The target is an anti-sigma factor antagonist from Micrococcales.

Target sequence: MGRLRPRGVERDHPGRALSWPQGPVHRRKADRPVNLTVTSGSAYAVIALEGRLTAPGVPRLRSAISELVDGGSNRVVIDLAGTEFVDSSGLGALIGGLKSARLAGGDLRIARVTEPVRRVLKLTNLDRVLREYDTVEAAFDER

Starting minibinder: DEYYDIIKFLIELAIKSKNPEIRKKASKILEKLEKVTNKEEFYAVQKEFNELLEDFDFFEIFEAI

Here is the predicted structure of the unmutated complex.
């Protein structure tokens, strides 16, 4: 058996009490890039996401953040009101964006986070570095 | 499932840090994660990773991203 682990890990872990349902077939076969809308302002820029933040959408999100930061917009709000799912690829894009914004002297903040995404952030302890805000305008209001 | 995969992904990023203490700690945490058999053990791994996140600078930990 060696040290190899199959995808989908059969070992007991925290989710084991739940049955191991087949994931939605639709998700495994085709996952669309998250829809992304950029609104630039003088105080901050907003990237609004609609849909699932997973691998297909990551290149566009990372490019949008990079273009804003390289263009001098180092204060970025990600509006997550339309996103009820994020995976490791999506989290990587948010963390990479946070890194880019902070290195440029700004910050990346998230707003209107849905409950499923909030649970992921809390369980991964990323809620300490990706501060969430109830509204987009509150994100940079005092900072 | 997705929480396991996400936590594993973050630990794997930490293993690529230029800081040898972060790499060493993250590697041990990953070994424990791969041996988890129940939720109590998983929460212990989460706690250890949380301590790593609190002890070191964010950019140092996730430098490879």
């Amino acid at each position: 058996m060696g040290r190899l682990r199959p995808r989908g890990v059969e070992r007991d872990h925290p989710g084991r009490a739940l049955s191991w349902p087949q994931g939605p077939v639709h998700r495994r076969k085709a996952d669309r890039p998250v829809n992304l809308t950029v609104t630039s302002g003088s105080a901050y820029a907003v990237i609004a996401l609609e849909g699932r933040l997973t691998a297909p959408g990551v290149p566009r999100l990372r490019s949008a953040i990079s273009e804003l930061v390289d263009g001098g917009s180092n204060r970025v709000v990600i509006d997550l009101a339309g996103t009820e799912f994020v995976d490791s690829s999506g989290l990587g894009a948010l963390i990479g964006g946070l890194k880019s914004a902070r290195l440029a002297g700004g910050d990346l903040r998230i707003a209107r986070v849905t409950e499923p995404v909030r649970r992921v952030l809390k369980l991964t302890n990323l809620d300490r570095v990706l501060r969430e805000y109830d509204t987009v305008e509150a994100a940079f209001d005092e900072r | 499932d997705e929480y396991y995969d996400i936590i594993k992904f973050l630990i794997e990023l930490a293993i690529k840090s230029k800081n040898p203490e972060i790499r060493k700690k993250a590697s041990k945490i990953l070994e424990k994660l791969e041996k988890v058999t129940n939720k109590e053990e998983f929460y212990a791994v989460q706690k250890e990773f949380n301590e790593l996140l609190e002890d070191f600078d964010f950019f140092e930990i996730f430098e490879a991203i």

Every structure and binding effect described here is a computed prediction, and nothing has been measured.

## Round 1: F42V

What does F42V do to the binder's affinity for the target? It leaves the predicted affinity about the same. Neither the large aromatic ring nor the smaller valine holds a steady target contact from this spot in helix 3, although the binder settles a little differently. The template, meaning the best design so far, remains the starting sequence.

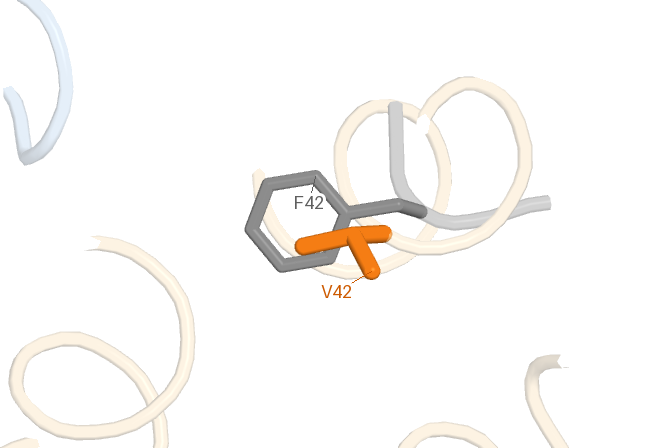
F42V with the old binder laid onto the new pose, the old side chain gray and the new one orange; target residues, blue in these close-ups, are too distant to appear here. In every panel, a dashed line is a polar contact in that particular model; the text goes by what most predictions agree on, which may be fewer bonds.

## Round 2: K39I

Does K39I bring stronger binding than the template's? No, predicted binding roughly matches it. Trading a charged side chain for a greasy one in helix 3 creates no lasting contact, and the lysine had none to lose. The binder moves and its I6 leaves target V120, apparently at little cost. The template keeps K39.

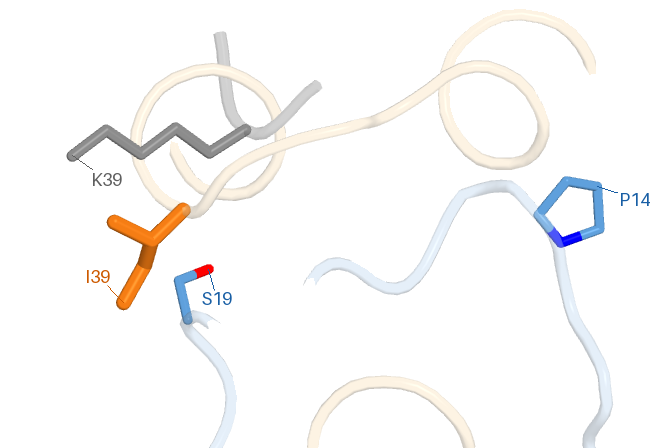
K39I, with target P14 and S19.

## Round 3: F49Y

What happens to binding when the binder carries F49Y? It is predicted to improve. The phenylalanine in helix 3 had no steady partner, whereas tyrosine rests against target T124 and hydrogen-bonds to its backbone. The swap adds only a hydroxyl, which probably anchors a ring already close to the surface. Binder I6 loses target V120 as the pose adjusts. Y49 joins the template.

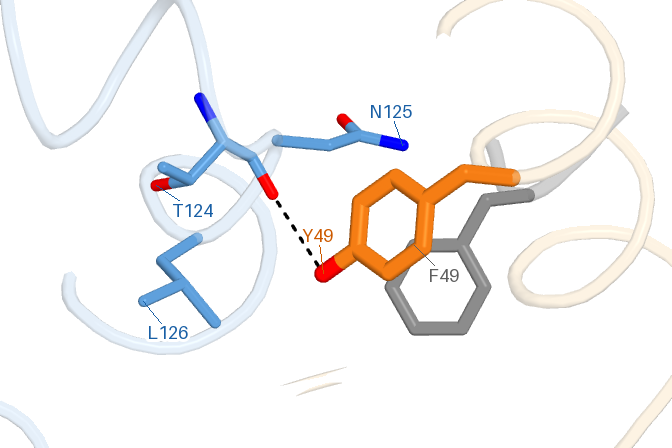
F49Y, with target T124, N125 and L126.

## Round 4: F58W

Should F58W go forward in affinity maturation? Yes, it seems to boost binding in the model. In helix 4, phenylalanine lay against target I95, L126 and V129. Tryptophan keeps I95 and V129, gives up L126 and reaches L98 and K99, so its broader ring plausibly covers this largely hydrophobic patch better.

Other binder residues rearrange too. F62 picks up target I95 and L126, F59 trades target L98 and R102 for L103, and L10 comes off target T124. W58 is kept.

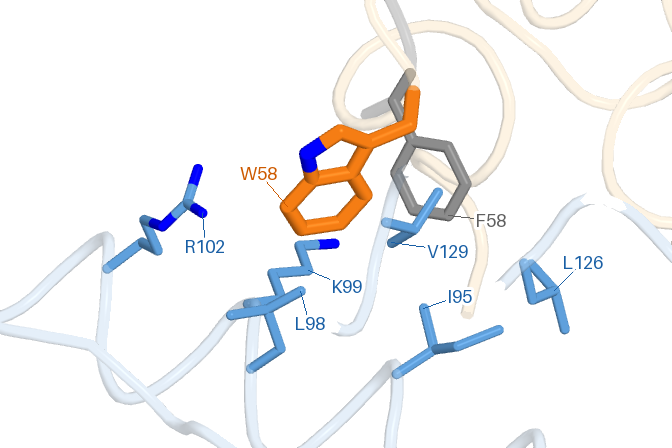
F58W, with target I95, L98, K99, R102, L126 and V129.

## Round 5: E54D

What does E54D do to affinity? The prediction is essentially unchanged. Glutamate in helix 3 only grazed target R128, and the shorter aspartate forms a salt bridge with it. That looks like progress, but charge pairs exposed to water often earn little, which may be the case here. The template keeps E54.

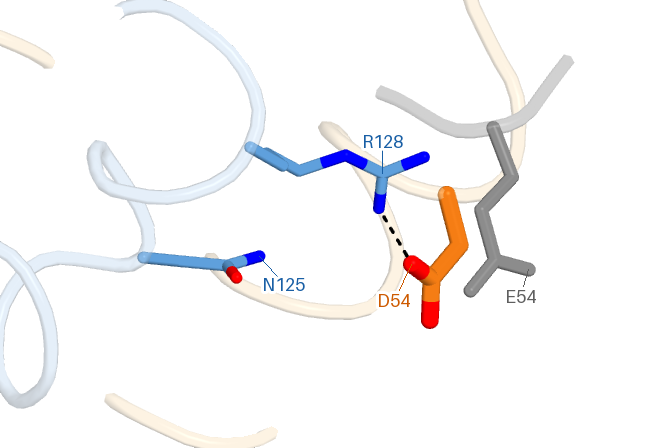
E54D, with target N125 and R128.

## Round 6: Y3D

Does Y3D make the binder hold on more tightly than the template? Yes, stronger binding is predicted. Tyrosine in helix 1 leaned on target V120 and L123. Aspartate lets go of V120, stays against L123 and forms a salt bridge with target R119, suggesting that a well-placed charge is worth more here than a big ring.

As the binder repositions, its L10 moves from target L126 to T124, its Q46 settles against target L123, and its I6 leaves target L91 and T124. D3 enters the template.

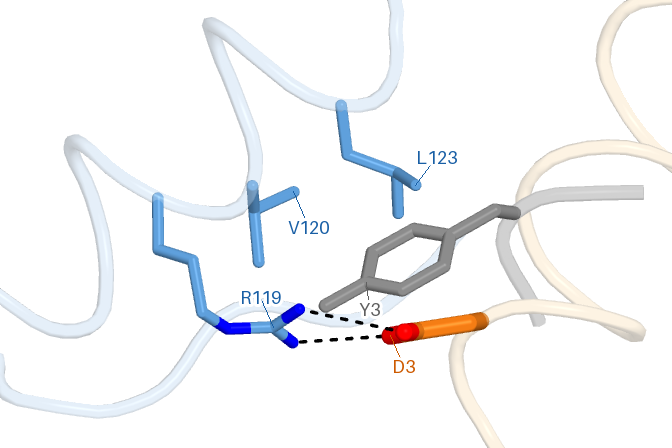
Y3D, with target R119, V120 and L123.

## Round 7: D3E

What happens to binding with D3E? Predicted binding deteriorates sharply. Glutamate has the same charge and still meets target L123, but the salt bridge to target R119 disappears. The extra methylene probably carries the carboxylate out of register. The binder shifts, bringing its Y4 to target P14 and its I6 back to target L91 and T124, without making up the loss. D3 stays.

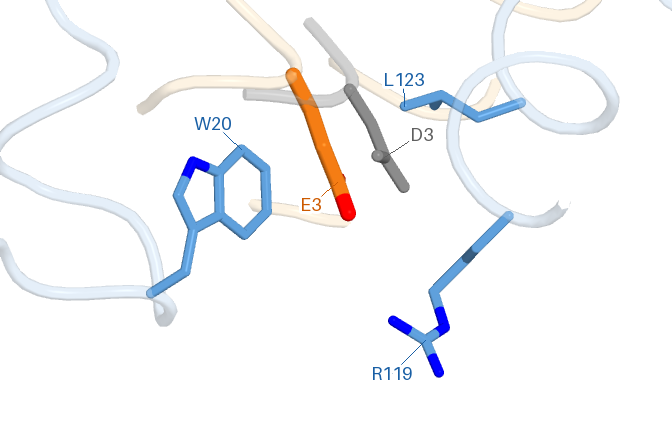
D3E, with target W20, R119 and L123.

## Round 8: Q46E

Should Q46E be carried forward? No, it seems to undermine modelled binding badly. Glutamine in helix 3 sits against target L123 and hydrogen-bonds to its backbone, while glutamate hardly reaches it. An amide can donate a hydrogen bond to a backbone carbonyl and a carboxylate cannot, which is the likely problem. Binder I7 and N50 also lose their holds on target T124 and N125, respectively, though binder L10 regains target L126. Q46 stays.

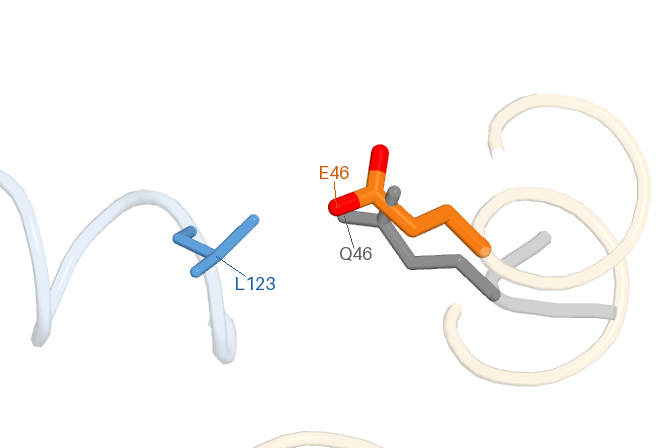
Q46E, with target L123.

## Round 9: L53F

What does L53F do to affinity for the target? It raises the predicted affinity. Both side chains lie against target N125 from helix 3, and in the adjusted pose binder N50 actually loses a backbone hydrogen bond to that residue. The flat ring may fit the surface more snugly than leucine, but the contacts alone do not explain the gain. F53 becomes part of the template.

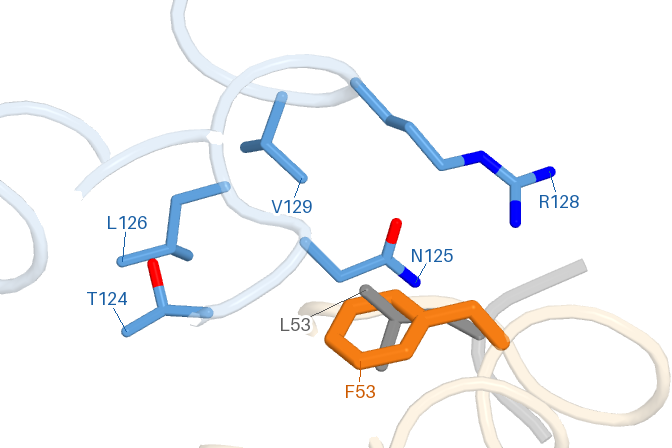
L53F, with target T124, N125, L126, R128 and V129.

## Round 10: K39E

Does K39E strengthen binding relative to the template? No, the two are expected to bind about equally. By now the lysine rests on target W20, and glutamate gives that contact up without finding another. With both isoleucine and a reversed charge tolerated, position 39 appears to contribute little. K39 remains.

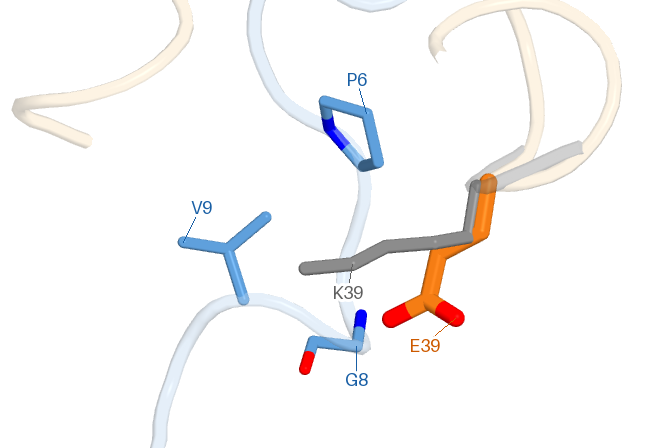
K39E near target P6, G8 and V9, with the old binder laid onto the new pose.

## Round 11: E34A

What happens when the binder carries E34A? Binding is predicted to fall steeply. The glutamate in helix 2 has no steady target contact, yet with alanine the binder docks in a different way, placing position 34 against target I95 and V129. Binder W58 covers that patch in the template. The charge may help by keeping the wrong face of the binder away from a hydrophobic surface. E34 stays.

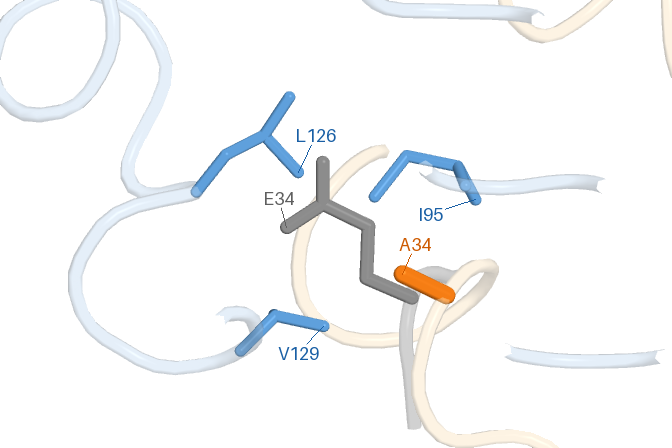
E34A near target I95, L126 and V129, with the old binder laid onto the new pose.

## Round 12: D5Q

Is D5Q worth taking forward? No, it appears to weaken predicted binding greatly. Aspartate in helix 1 only brushes target S88, and glutamine has no steady partner at all. So faint a contact cannot readily account for the drop. Losing a negative charge might matter, either for attraction to the target or for the stability of the start of the helix. D5 is retained.

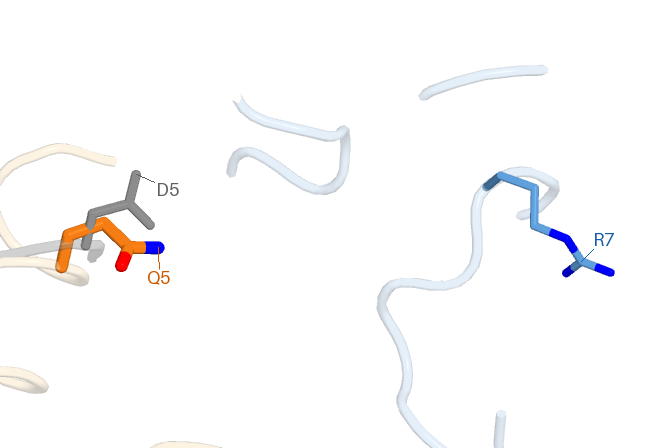
D5Q, with target R7.

## Round 13: I6V

What does I6V do to affinity? It leaves computed affinity about level. Isoleucine in helix 1 nestles against target D87 and S88. Valine keeps both and, despite being smaller, also meets target L91 and T124. Either branched hydrophobic side chain seems to fit, and a longer list of neighbours need not mean a better design. The template keeps I6.

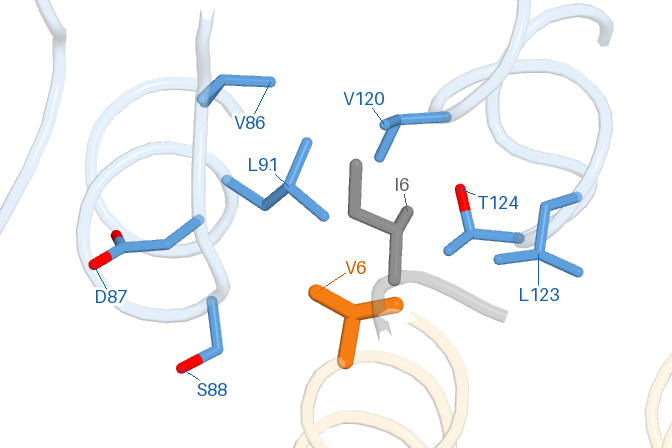
I6V, with target V86, D87, S88, L91, V120, L123 and T124.

## Round 14: N50D

Does N50D give stronger binding than the template? No, binding is predicted to weaken. Asparagine in helix 3 sits against target N125, whereas aspartate only skims L123 and N125 from a displaced pose. The two side chains are nearly the same shape, so the negative charge is the likely culprit, perhaps because it faces backbone carbonyls, as suspected for Q46E. N50 stays.

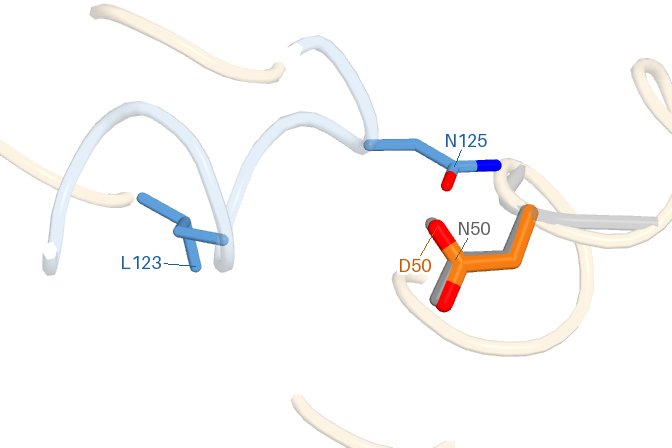
N50D near target L123 and N125, with the old binder laid onto the new pose.

## Round 15: E2V

What becomes of binding with E2V? In the model it deteriorates severely. Glutamate near the tip of helix 1 lies against target F85, but valine finds no stable contact. The binder also moves, and its F42 loses the contact it has by now made with target W20. A short, branched, nonpolar side chain seems poorly suited to holding this end in place. The template keeps E2.

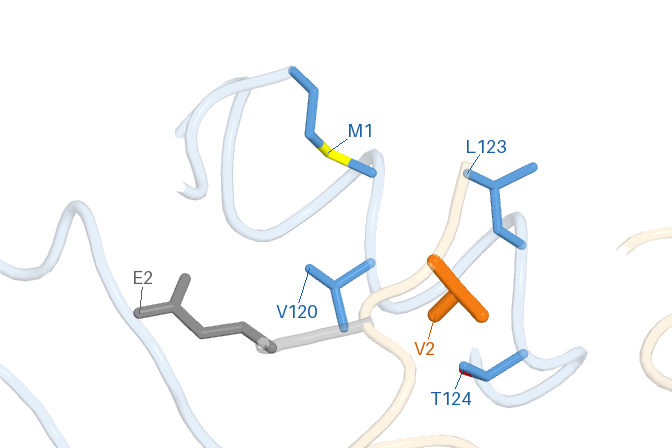
E2V near target M1, V120, L123 and T124, with the old binder laid onto the new pose.

## Round 16: D1N+F9H+L10H+F53Y

Should D1N+F9H+L10H+F53Y go forward? No, the set seems to damage predicted binding heavily, and no reliable docking emerges. In the template, binder D1 grazes target W20 and P21 from the chain's tip, F9 covers target S88 and G92, L10 meets target T124, and F53 lies on target N125. Replacing two hydrophobic residues of helix 1 with polar histidines is a plausible cause, but no swap is tested alone. All are dropped.

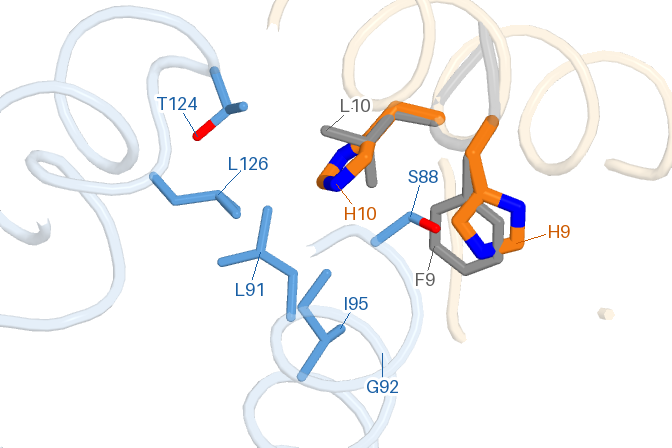
F9H and L10H near target S88, L91, G92, I95, T124 and L126, with the variant laid onto the template's pose.

## Round 17: E34L

What does E34L do to affinity? It lowers the predicted affinity a great deal. Like alanine, leucine takes this previously uninvolved position onto target I95 and V129 in a different binding arrangement. Since a small and a large nonpolar residue behave alike, loss of the glutamate probably matters more than the size of its replacement. E34 stays.

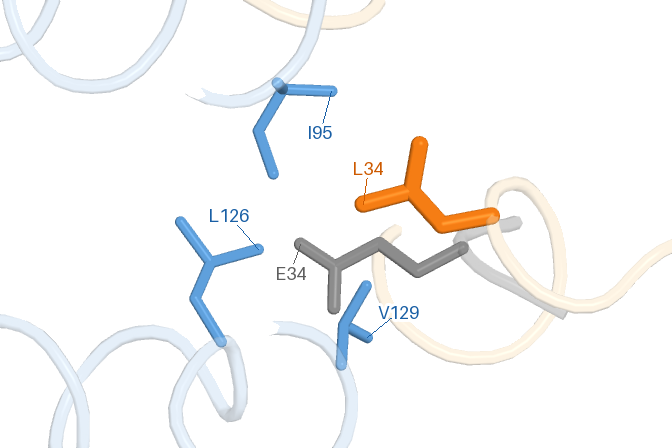
E34L near target I95, L126 and V129, with the old binder laid onto the new pose.

## Round 18: E2N+D5E+E54D+E63D

Does E2N+D5E+E54D+E63D outdo the template? Yes, stronger binding is predicted. Binder N2 keeps the contact with target F85 and adds a hydrogen bond to the backbone of target V86, something valine's side chain could not offer. E5 brushes target S88 as D5 did and, unlike glutamine, preserves the charge. Position 54 goes from grazing target R128 to having no steady partner, and D63, in the closing loop, retains the backbone hydrogen bond to target K99.

The new bond from N2 is suggestive, and E54D was neutral on an earlier template, but the credit belongs to the group. All four swaps are adopted.

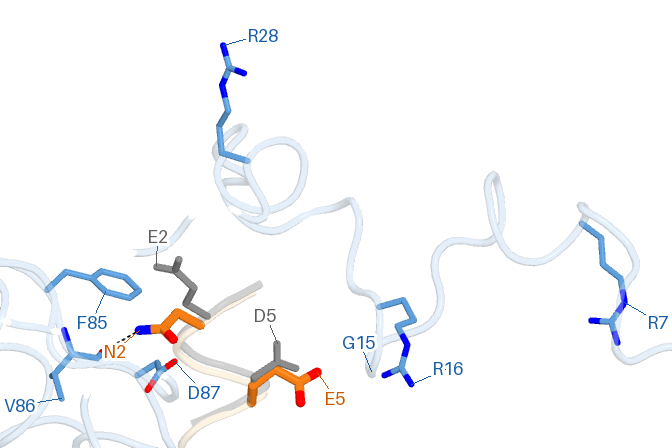
E2N and D5E, with target R7, G15, R16, R28, F85, V86 and D87.

## Round 19: N50K

What happens to binding with N50K? It probably stays level, according to the model. Lysine keeps asparagine's contact with target N125, adds a backbone hydrogen bond there, lies along target L123 and hydrogen-bonds to the backbone of target K122. Binder F59 also reaches target L103 as the pose adjusts. The cost of pinning down a flexible lysine may offset these gains. Its tolerance fits the idea that negative charge was aspartate's problem. N50 stays.

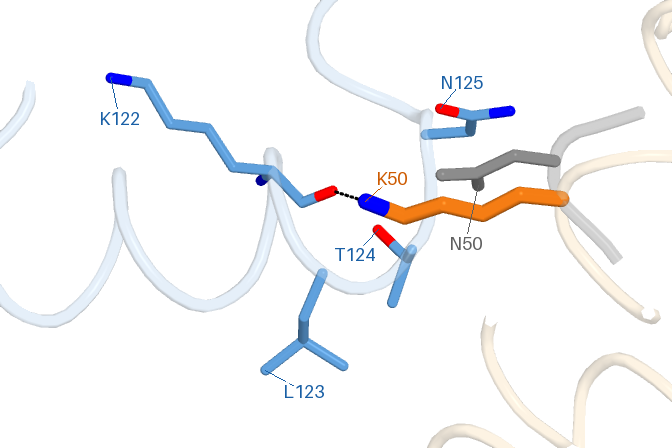
N50K, with target K122, L123, T124 and N125.

## What the target wants

The best design comes from round 18 and is predicted to bind far better than the start, with a confidently modelled interface. It carries E2N+Y3D+D5E+F49Y+L53F+E54D+F58W+E63D.

Final sequence: DNDYEIIKFLIELAIKSKNPEIRKKASKILEKLEKVTNKEEFYAVQKEYNELFDDFDWFEIFDAI

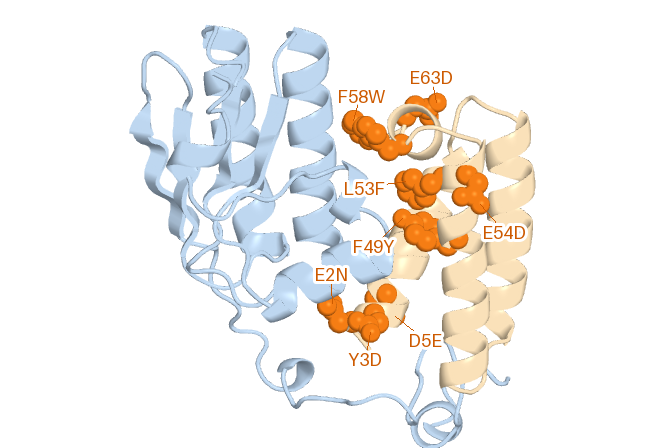
The whole final complex, with the target pale blue, the binder pale orange and side chains that differ from the start as orange spheres.

The predictions favor a binder that combines hydrophobic coverage with precisely placed polar groups. In helix 4, they prefer a broad tryptophan at 58 over target I95, L98, K99 and V129, with binder F62 and I65 also on target I95. In helix 3, they favor hydrogen-bond donors facing the target's backbone, Q46 for target L123 and Y49 for target T124. Beside target N125, they prefer phenylalanine to leucine at 53 and accept asparagine or lysine at 50.

In helix 1, the models favor aspartate at 3 to pair with target R119, a polar residue at 2 beside target F85 and V86, and an acid at 5. Isoleucine or valine serves at 6, and F9 and L10 look best left hydrophobic, though they were changed only within a group. Binder positions 39 and 42 tolerate the swaps tried.

The changes the predictions argue against are a negative charge at 46 or 50, a longer acid at 3, valine at 2, glutamine at 5 and a nonpolar residue at 34, where glutamate seems to protect the binding arrangement without any steady contact of its own.